# Minibinder design against a DUF6922 domain-containing protein

The target was a DUF6922 domain-containing protein from Candidatus Nomurabacteria.

Target sequence: MNINKNIPFSIKRLFWDVNKEKLNTNLHKKNIIERILNYGVLADWKWLSSVYNKKEILETINSKDKFNRKNIRQGASHLASILFK

Starting binder sequence: NNYDYDFSGLTKDEARIKFKKILDKLGLKLSDDDISPIIDYFISDDISDAELNENFKQFLDILLSQ

Computed backbone of the complex, before any changes:
Amino acid sequence: MNINKNIPFSIKRLFWDVNKEKLNTNLHKKNIIERILNYGVLADWKWLSSVYNKKEILETINSKDKFNRKNIRQGASHLASILFK
Amino acid sequence: NNYDYDFSGLTKDEARIKFKKILDKLGLKLSDDDISPIIDYFISDDISDAELNENFKQFLDILLSQ
């Protein structure tokens, strides 16, 4: 994974707080995974799995920020851990 | 095959049984410990029947695409 992939409009709408035209699937991997798992519908999760492998998704699910907080909602994190293990 | 994705009106126990039958028919293996949280995530008082059924369909589609 080294080149930006096209991001569907349904996914771009989840990024209301940023310049959507600058989103890059390689550079913004963590933010894209977190946003889709937190706010996307399962069709968005299908797109996510076509772009990132299970290891990349699981690493993001298990990561914590510098304040030892998870950035993904618990229910979504649990479901995604089952789905992508 | 045309799988029955209609989970509307089911209790969590009925949904678990139906979901397990679908998984078995599709050759997908999830433990009972994994199935219960899936049911808990999708069965809630706050979603429409159409949204409920779409969620189960999309979850299965992702599993099958792996």

Every structure and effect on binding described here came from computation, not experiment.

## Trial 1: tyrosine 41 to isoleucine, phenylalanine 59 to glutamate, isoleucine 62 to glutamine, glutamine 66 to glutamate

The starting design was the first reference. In its second helix, Tyr41 lay against target Gly75, Ala76 and Leu79. In its third, Phe59 touched target Leu42, Leu79 and Leu83, and Ile62 touched Trp45, Lys46 and Leu83. The binder's terminal Gln66 hydrogen-bonded to target Lys54 and the Leu83 backbone.

Predicted affinity fell sharply, and the variant could not be placed reliably. Polar groups facing a leucine-rich surface were a plausible cause, though no replacement was isolated.

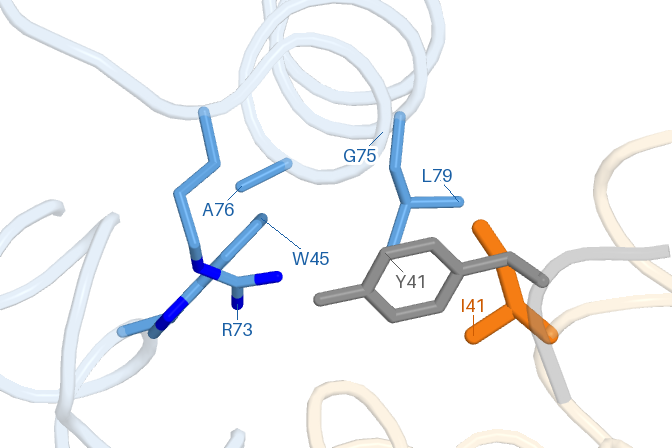
Tyrosine 41 to isoleucine, overlaid on the reference pose near target Gly75, Ala76 and Leu79, with the old side chain gray, the new orange and target residues blue. Throughout, dashed lines are the polar contacts of just the one model drawn; some don't hold up in repeat predictions, and the text doesn't count them.

## Trial 2: isoleucine 38 to asparagine, tyrosine 41 to isoleucine, phenylalanine 59 to tryptophan, leucine 63 to glutamine

Binder Ile38 rested on target Leu79 and Ile82, and binder Leu63 on Leu83. Tyr41 and Phe59 flanked target Leu79.

Modelled binding was much lower, with no dependable pose. Reshaping so many side chains around target Leu79 and Leu83 may have spoiled the fit.

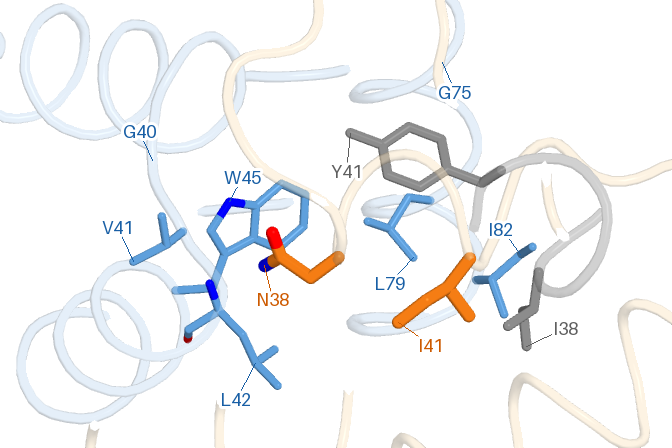
Tyrosine 41 to isoleucine and isoleucine 38 to asparagine, near target Gly75, Leu79 and Ile82.

## Trial 3: aspartate 34 to asparagine, proline 37 to phenylalanine, isoleucine 62 to lysine, glutamine 66 to arginine

In the binder's second helix, Asp34 touched target Ile82 and formed a salt bridge with Lys85, while Pro37 met His78 and Ile82. Binder Ile62 sat by target Lys46, and Gln66 by Lys54.

Computed affinity worsened greatly, leaving the binder's position uncertain. The combination removed an acid and added positive charges near target lysines, which probably made the surfaces less complementary.

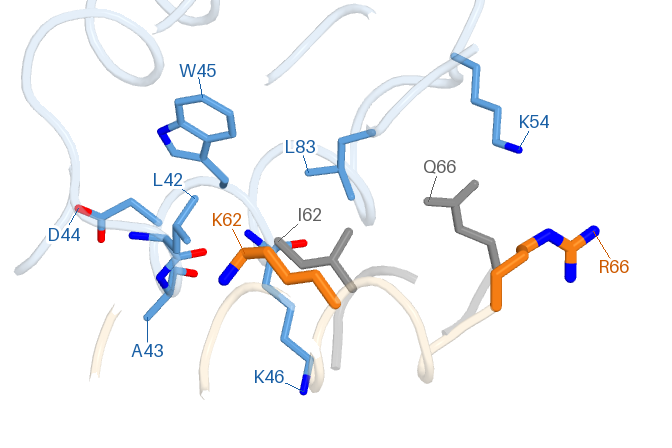
Isoleucine 62 to lysine and glutamine 66 to arginine, overlaid on the reference pose near target Trp45, Lys46 and Lys54.

## Trial 4: phenylalanine 59 to leucine

The ring of binder Phe59 spanned target Leu42, Leu79 and Leu83.

With leucine, the predicted association seemed to deteriorate. Leu59 reached only target Leu83, and binder Tyr41 lost touch with Ala76. Leucine preserved the hydrophobic character but was apparently too small to cover the patch.

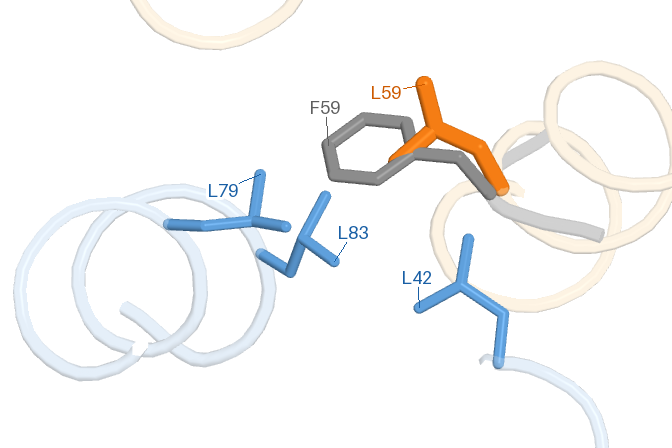
Phenylalanine 59 to leucine, beside target Leu42, Leu79 and Leu83.

## Trial 5: isoleucine 62 to glutamate

Binder Ile62 nestled among target Trp45, Lys46 and Leu83.

The variant was expected to bind far more weakly than the reference, and no convincing complex emerged. Despite the nearby target lysine, the site appeared to need nonpolar packing, and burying a carboxylate would carry a high cost in lost hydration.

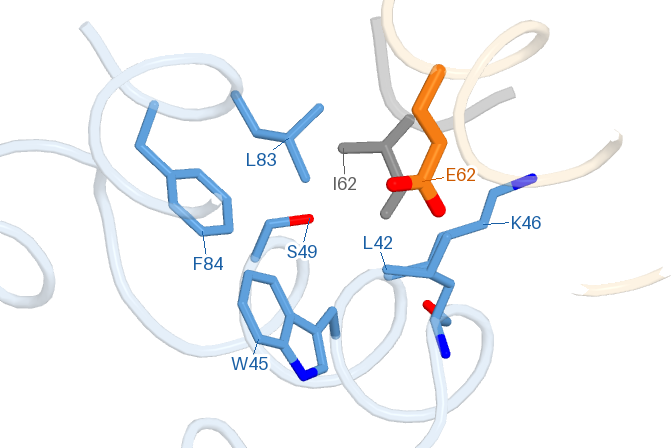
Isoleucine 62 to glutamate, among target Trp45, Lys46 and Leu83.

## Trial 6: glutamine 58 to leucine

Gln58, in the binder's third helix, lay against target Leu42 and Ala43.

Predicted affinity rose, and this variant became the reference. Leu58 kept the same partners, so the gain likely came from covering nonpolar residues with a hydrocarbon side chain instead of a polar amide.

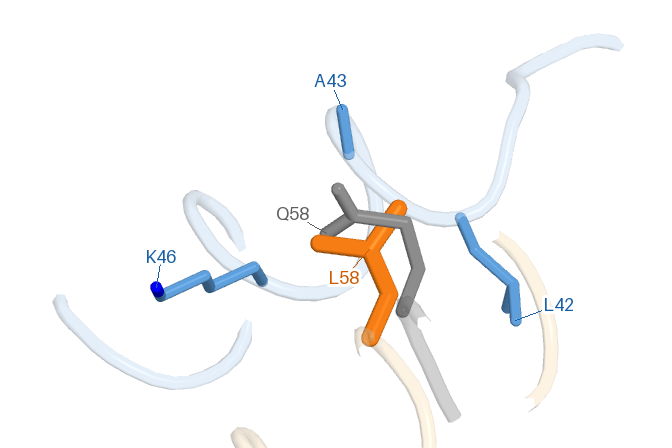
Glutamine 58 to leucine, beside target Leu42 and Ala43.

## Trial 7: aspartate 34 to serine, phenylalanine 42 to methionine, leucine 58 to glycine, phenylalanine 59 to threonine

Binder Asp34 paired with target Lys85. Binder Phe42, Leu58 and Phe59 surrounded target Leu42, with both rings also reaching Leu79.

Modelled binding was far lower, and the docking arrangement was unresolved. The replacements removed a charge and much hydrophobic bulk, and glycine may also have loosened the helix.

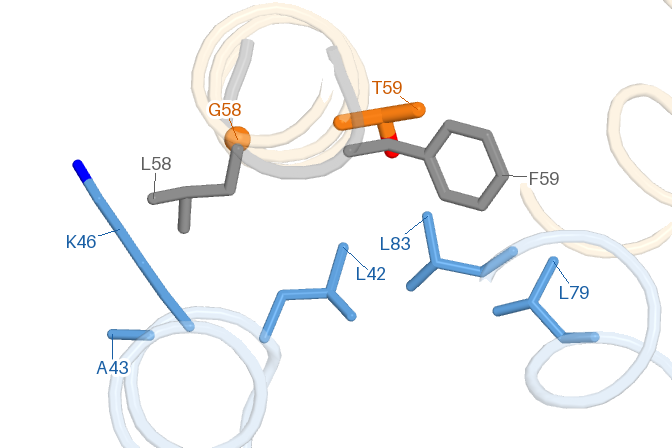
Phenylalanine 59 to threonine and leucine 58 to glycine, overlaid on the reference pose near target Leu42, Ala43 and Leu79.

## Trial 8: aspartate 34 to glutamate, isoleucine 38 to threonine

Binder Asp34 touched target Ile82 and bridged to Lys85. One helical turn along, Ile38 contacted target Leu79 and Ile82.

Computed affinity improved, and both replacements entered the reference. Glu34 kept aspartate's interactions and also lay against target Lys85. Thr38 touched only Leu79, and binder Tyr41 lost a hydrogen bond to target Arg73 that the previous reference had shown. Glutamate's longer reach may have outweighed these losses, but neither replacement was tested alone.

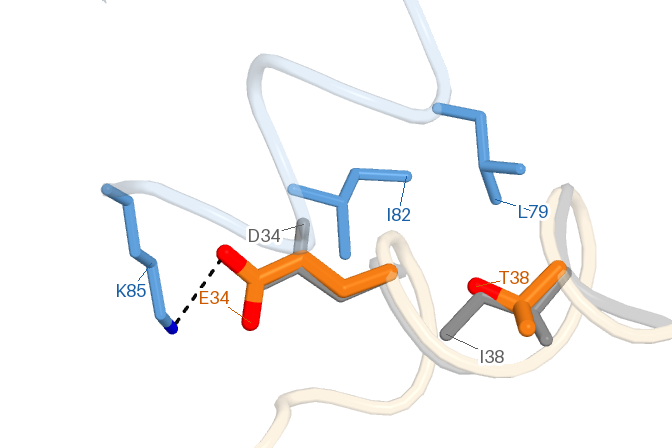
Aspartate 34 to glutamate and isoleucine 38 to threonine, near target Leu79, Ile82 and Lys85.

## Trial 9: proline 37 to isoleucine, glutamate 54 to leucine, aspartate 61 to glutamate, leucine 63 to lysine

Binder Pro37 touched target His78 and Ile82, while Glu54 had no stable partner on the target. Binder Asp61 formed a salt bridge with target Lys46, and Leu63 rested on Leu83.

The predicted association seemed to improve, and all four replacements were carried forward. Ile37 and Glu61 retained their predecessors' contacts, and Leu54 made no lasting ones. Lys63 still touched target Leu83 and added hydrogen bonds to the Ile82 and Leu83 backbone, while binder Glu34 lost its packing against Lys85 but kept the salt bridge.

Lysine could suit the exposed carbonyls at the end of this target helix, and removing proline may have steadied the binder's own helix. The credit could not be divided.

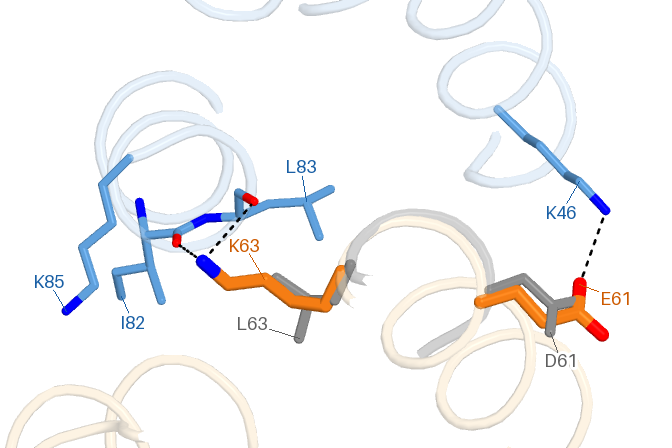
Leucine 63 to lysine and aspartate 61 to glutamate, near target Lys46, Ile82 and Leu83.

## Trial 10: serine 36 to alanine, glutamate 51 to arginine

Ser36 and Glu51, in the binder's second and third helices, made no consistent target contact.

Binding was expected to be about on par with the reference, which was kept. Ala36 stayed clear and Arg51 only grazed target Val41. Binder Tyr41 gained contact with target Ala76, while Asn55 lost Leu42. Both replacements were probably too peripheral to matter.

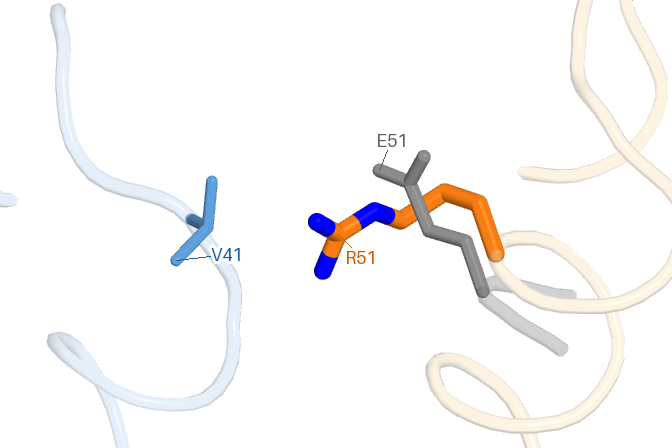
Glutamate 51 to arginine, near target Val41.

## Trial 11: serine 8 to threonine

Ser8 lay in a binder loop away from the interface.

Predicted affinity stayed roughly level, and serine was retained. Thr8 was also out of reach of the target, as suited a conservative change at a remote site.

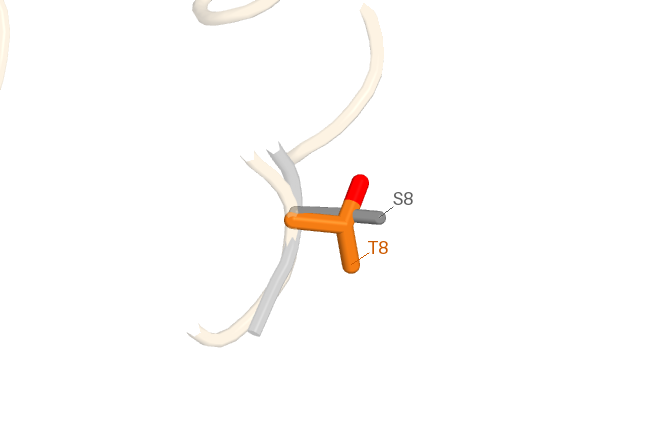
Serine 8 to threonine, with no target residue near enough to draw.

## Trial 12: asparagine 55 to leucine, glutamine 66 to serine

Asn55, in the binder's third helix, touched target Leu42. Binder Gln66 hydrogen-bonded to the target's Leu83 backbone.

Modelled binding was much lower. Leu55 still met target Leu42, but Ser66 had no regular partner, and binder Phe42 lost contact with Leu79. Backbone hydrogen bonds appeared between binder Lys63 and Ser65 and target Lys54. Serine may have been too short to anchor the tail, although the contacts did not fully explain so large a drop.

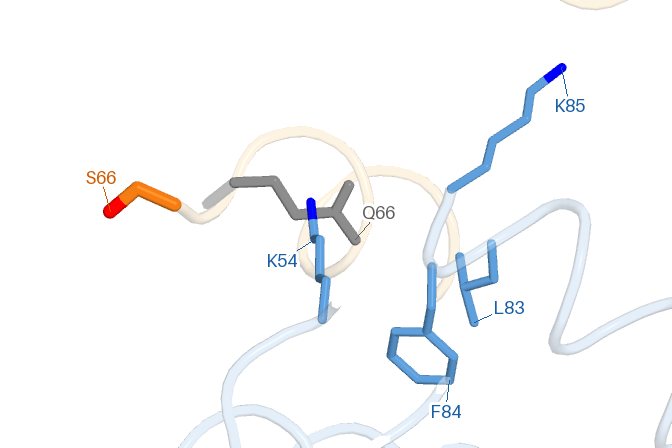
Glutamine 66 to serine, near target Lys54 and Leu83.

## Trial 13: glutamate 34 to valine, isoleucine 37 to leucine, phenylalanine 59 to leucine, lysine 63 to histidine

Binder Glu34 paired with target Lys85, Ile37 touched His78 and Ile82, and Phe59 now covered Leu79 and Leu83. Binder Lys63 bonded to the target's Ile82 and Leu83 backbone.

Computed affinity worsened markedly, and no trustworthy pose was found. Leu59 had already been unfavorable alone, and giving up the salt bridge and lysine's reach probably compounded that.

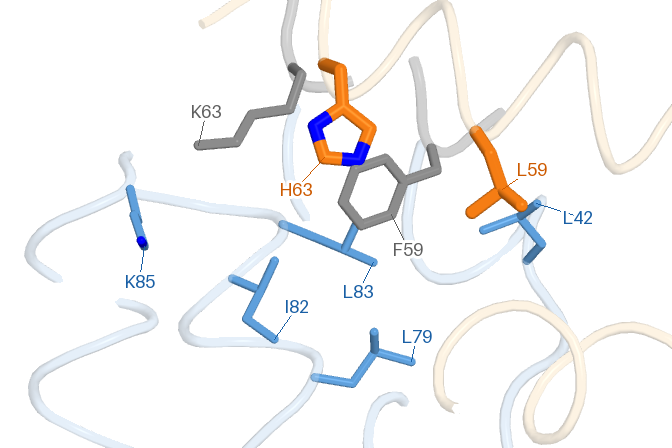
Phenylalanine 59 to leucine and lysine 63 to histidine, near target Leu79, Ile82 and Leu83.

## Trial 14: leucine 26 to glutamine, glutamate 51 to arginine

Neither Leu26, in the binder's first helix, nor Glu51 engaged the target persistently.

The predicted association seemed to hold, and the reference stood. Gln26 remained off the interface. As in trial 10, Arg51 brushed target Val41 and binder Tyr41 picked up Ala76, suggesting that the charge at position 51 mattered little.

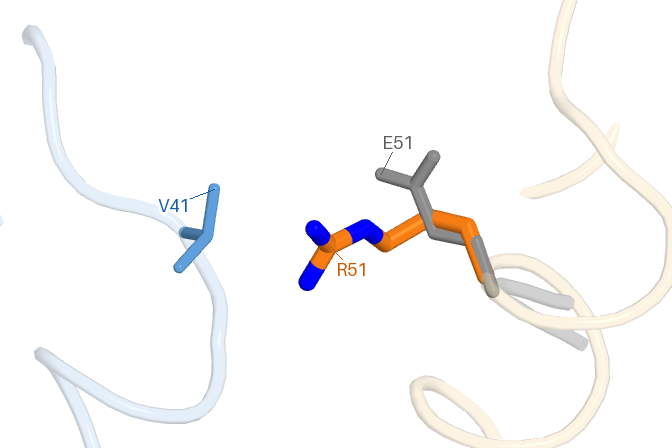
Glutamate 51 to arginine, beside target Val41.

## Trial 15: tyrosine 41 to tryptophan, isoleucine 62 to alanine

Binder Tyr41 lay over target Gly75 and Leu79. Binder Ile62 now contacted target Phe84 as well as Trp45, Lys46 and Leu83.

The variant was expected to bind much more weakly than the reference and could not be positioned with confidence. Alanine likely left a cavity, and tryptophan may have crowded the target helix. Either could have been responsible.

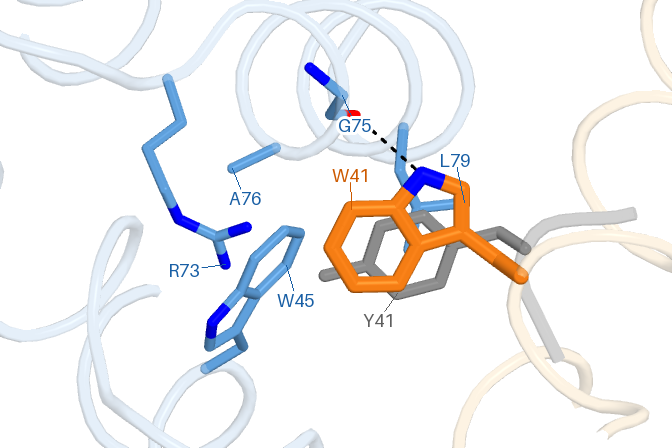
Tyrosine 41 to tryptophan, near target Gly75, Ala76 and Leu79.

## Trial 16: leucine 58 to glutamate, phenylalanine 59 to leucine, glutamate 61 to lysine, lysine 63 to asparagine

Along the binder's third helix, Leu58 covered target Leu42 and Ala43, Phe59 covered Leu79 and Leu83, Glu61 paired with Lys46, and Lys63 bonded to the Ile82 and Leu83 backbone.

Predicted affinity fell steeply, with no reliable binding mode. Possible causes included an acid on a nonpolar patch, the lost ring and a lysine facing target Lys46.

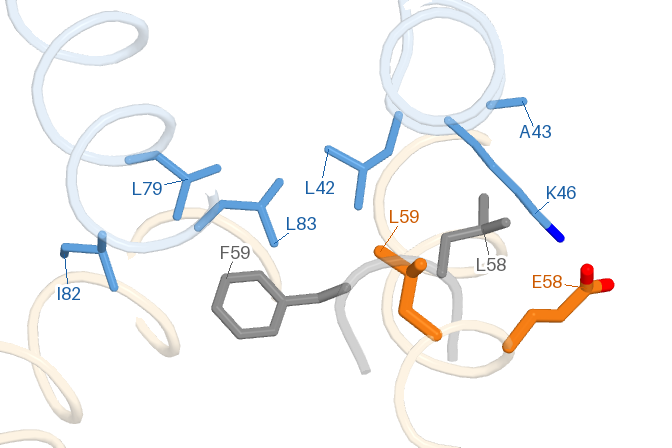
Phenylalanine 59 to leucine and leucine 58 to glutamate, overlaid on the reference pose near target Leu42, Ala43 and Leu83.

## Trial 17: isoleucine 62 to phenylalanine

Binder Ile62 occupied the site lined by target Trp45, Lys46, Leu83 and Phe84.

Modelled binding was far lower, and isoleucine stayed. Phe62 kept its other neighbors but traded target Trp45 for Ser49. Binder Tyr41, Phe59 and Gln66 gained contacts with target Ala76, Ile82 and Lys54, respectively. However, binder Glu61 lost its salt bridge, Lys63 its hydrogen bond to target Leu83, and Asn55 its contact with Leu42. The ring was probably too bulky and displaced the helix, implying that this site required the right shape as well as hydrophobicity.

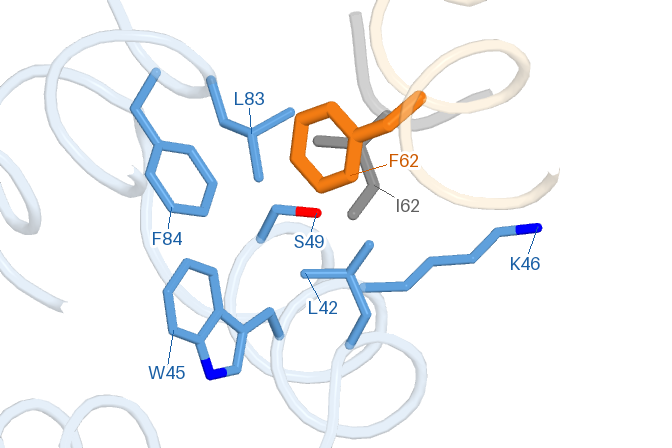
Isoleucine 62 to phenylalanine, among target Trp45, Lys46, Ser49, Leu83 and Phe84.

## The overall best design

The trial 9 variant ranked best, with a confidently modelled interface and far stronger predicted binding than the starting design. It carried Glu34, Ile37, Thr38, Leu54, Leu58, Glu61 and Lys63.

Final binder sequence: NNYDYDFSGLTKDEARIKFKKILDKLGLKLSDDEISITIDYFISDDISDAELNLNFKLFLEIKLSQ

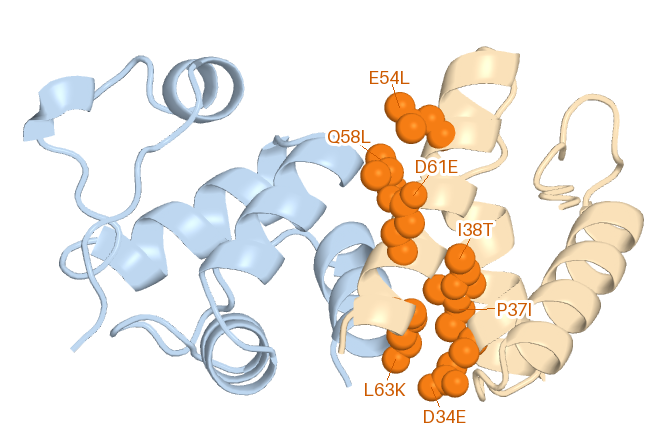
The final complex, with the target pale blue, the binder pale orange and side chains differing from the start as orange spheres.

## What the predictions favored for this target

The predictions favored two binder helices covering the nonpolar patch around target Leu42, Leu79, Ile82 and Leu83. Single replacements gave the clearest evidence: binder position 58 preferred leucine to glutamine, 59 preferred phenylalanine to leucine, and 62 preferred isoleucine to either an acid or a ring. Binder Leu30, Ile37, Thr38, Tyr41, Phe42 and Asn55 completed the packing, though their individual contributions were untested.

At the rim, the favored design placed glutamates 34 and 61 opposite target Lys85 and Lys46, and long hydrogen-bond donors, Lys63 and Gln66, against the target backbone around Leu83. Support for these came from contacts and combined replacements. The changes tried at binder positions 8, 26, 36 and 51 made little difference.

The predictions argued against shrinking binder Phe59 and against charge or extra bulk at position 62. Less directly, they also discouraged replacing Tyr41, shortening Gln66, removing the rim acids or setting positive charges against the target's lysines.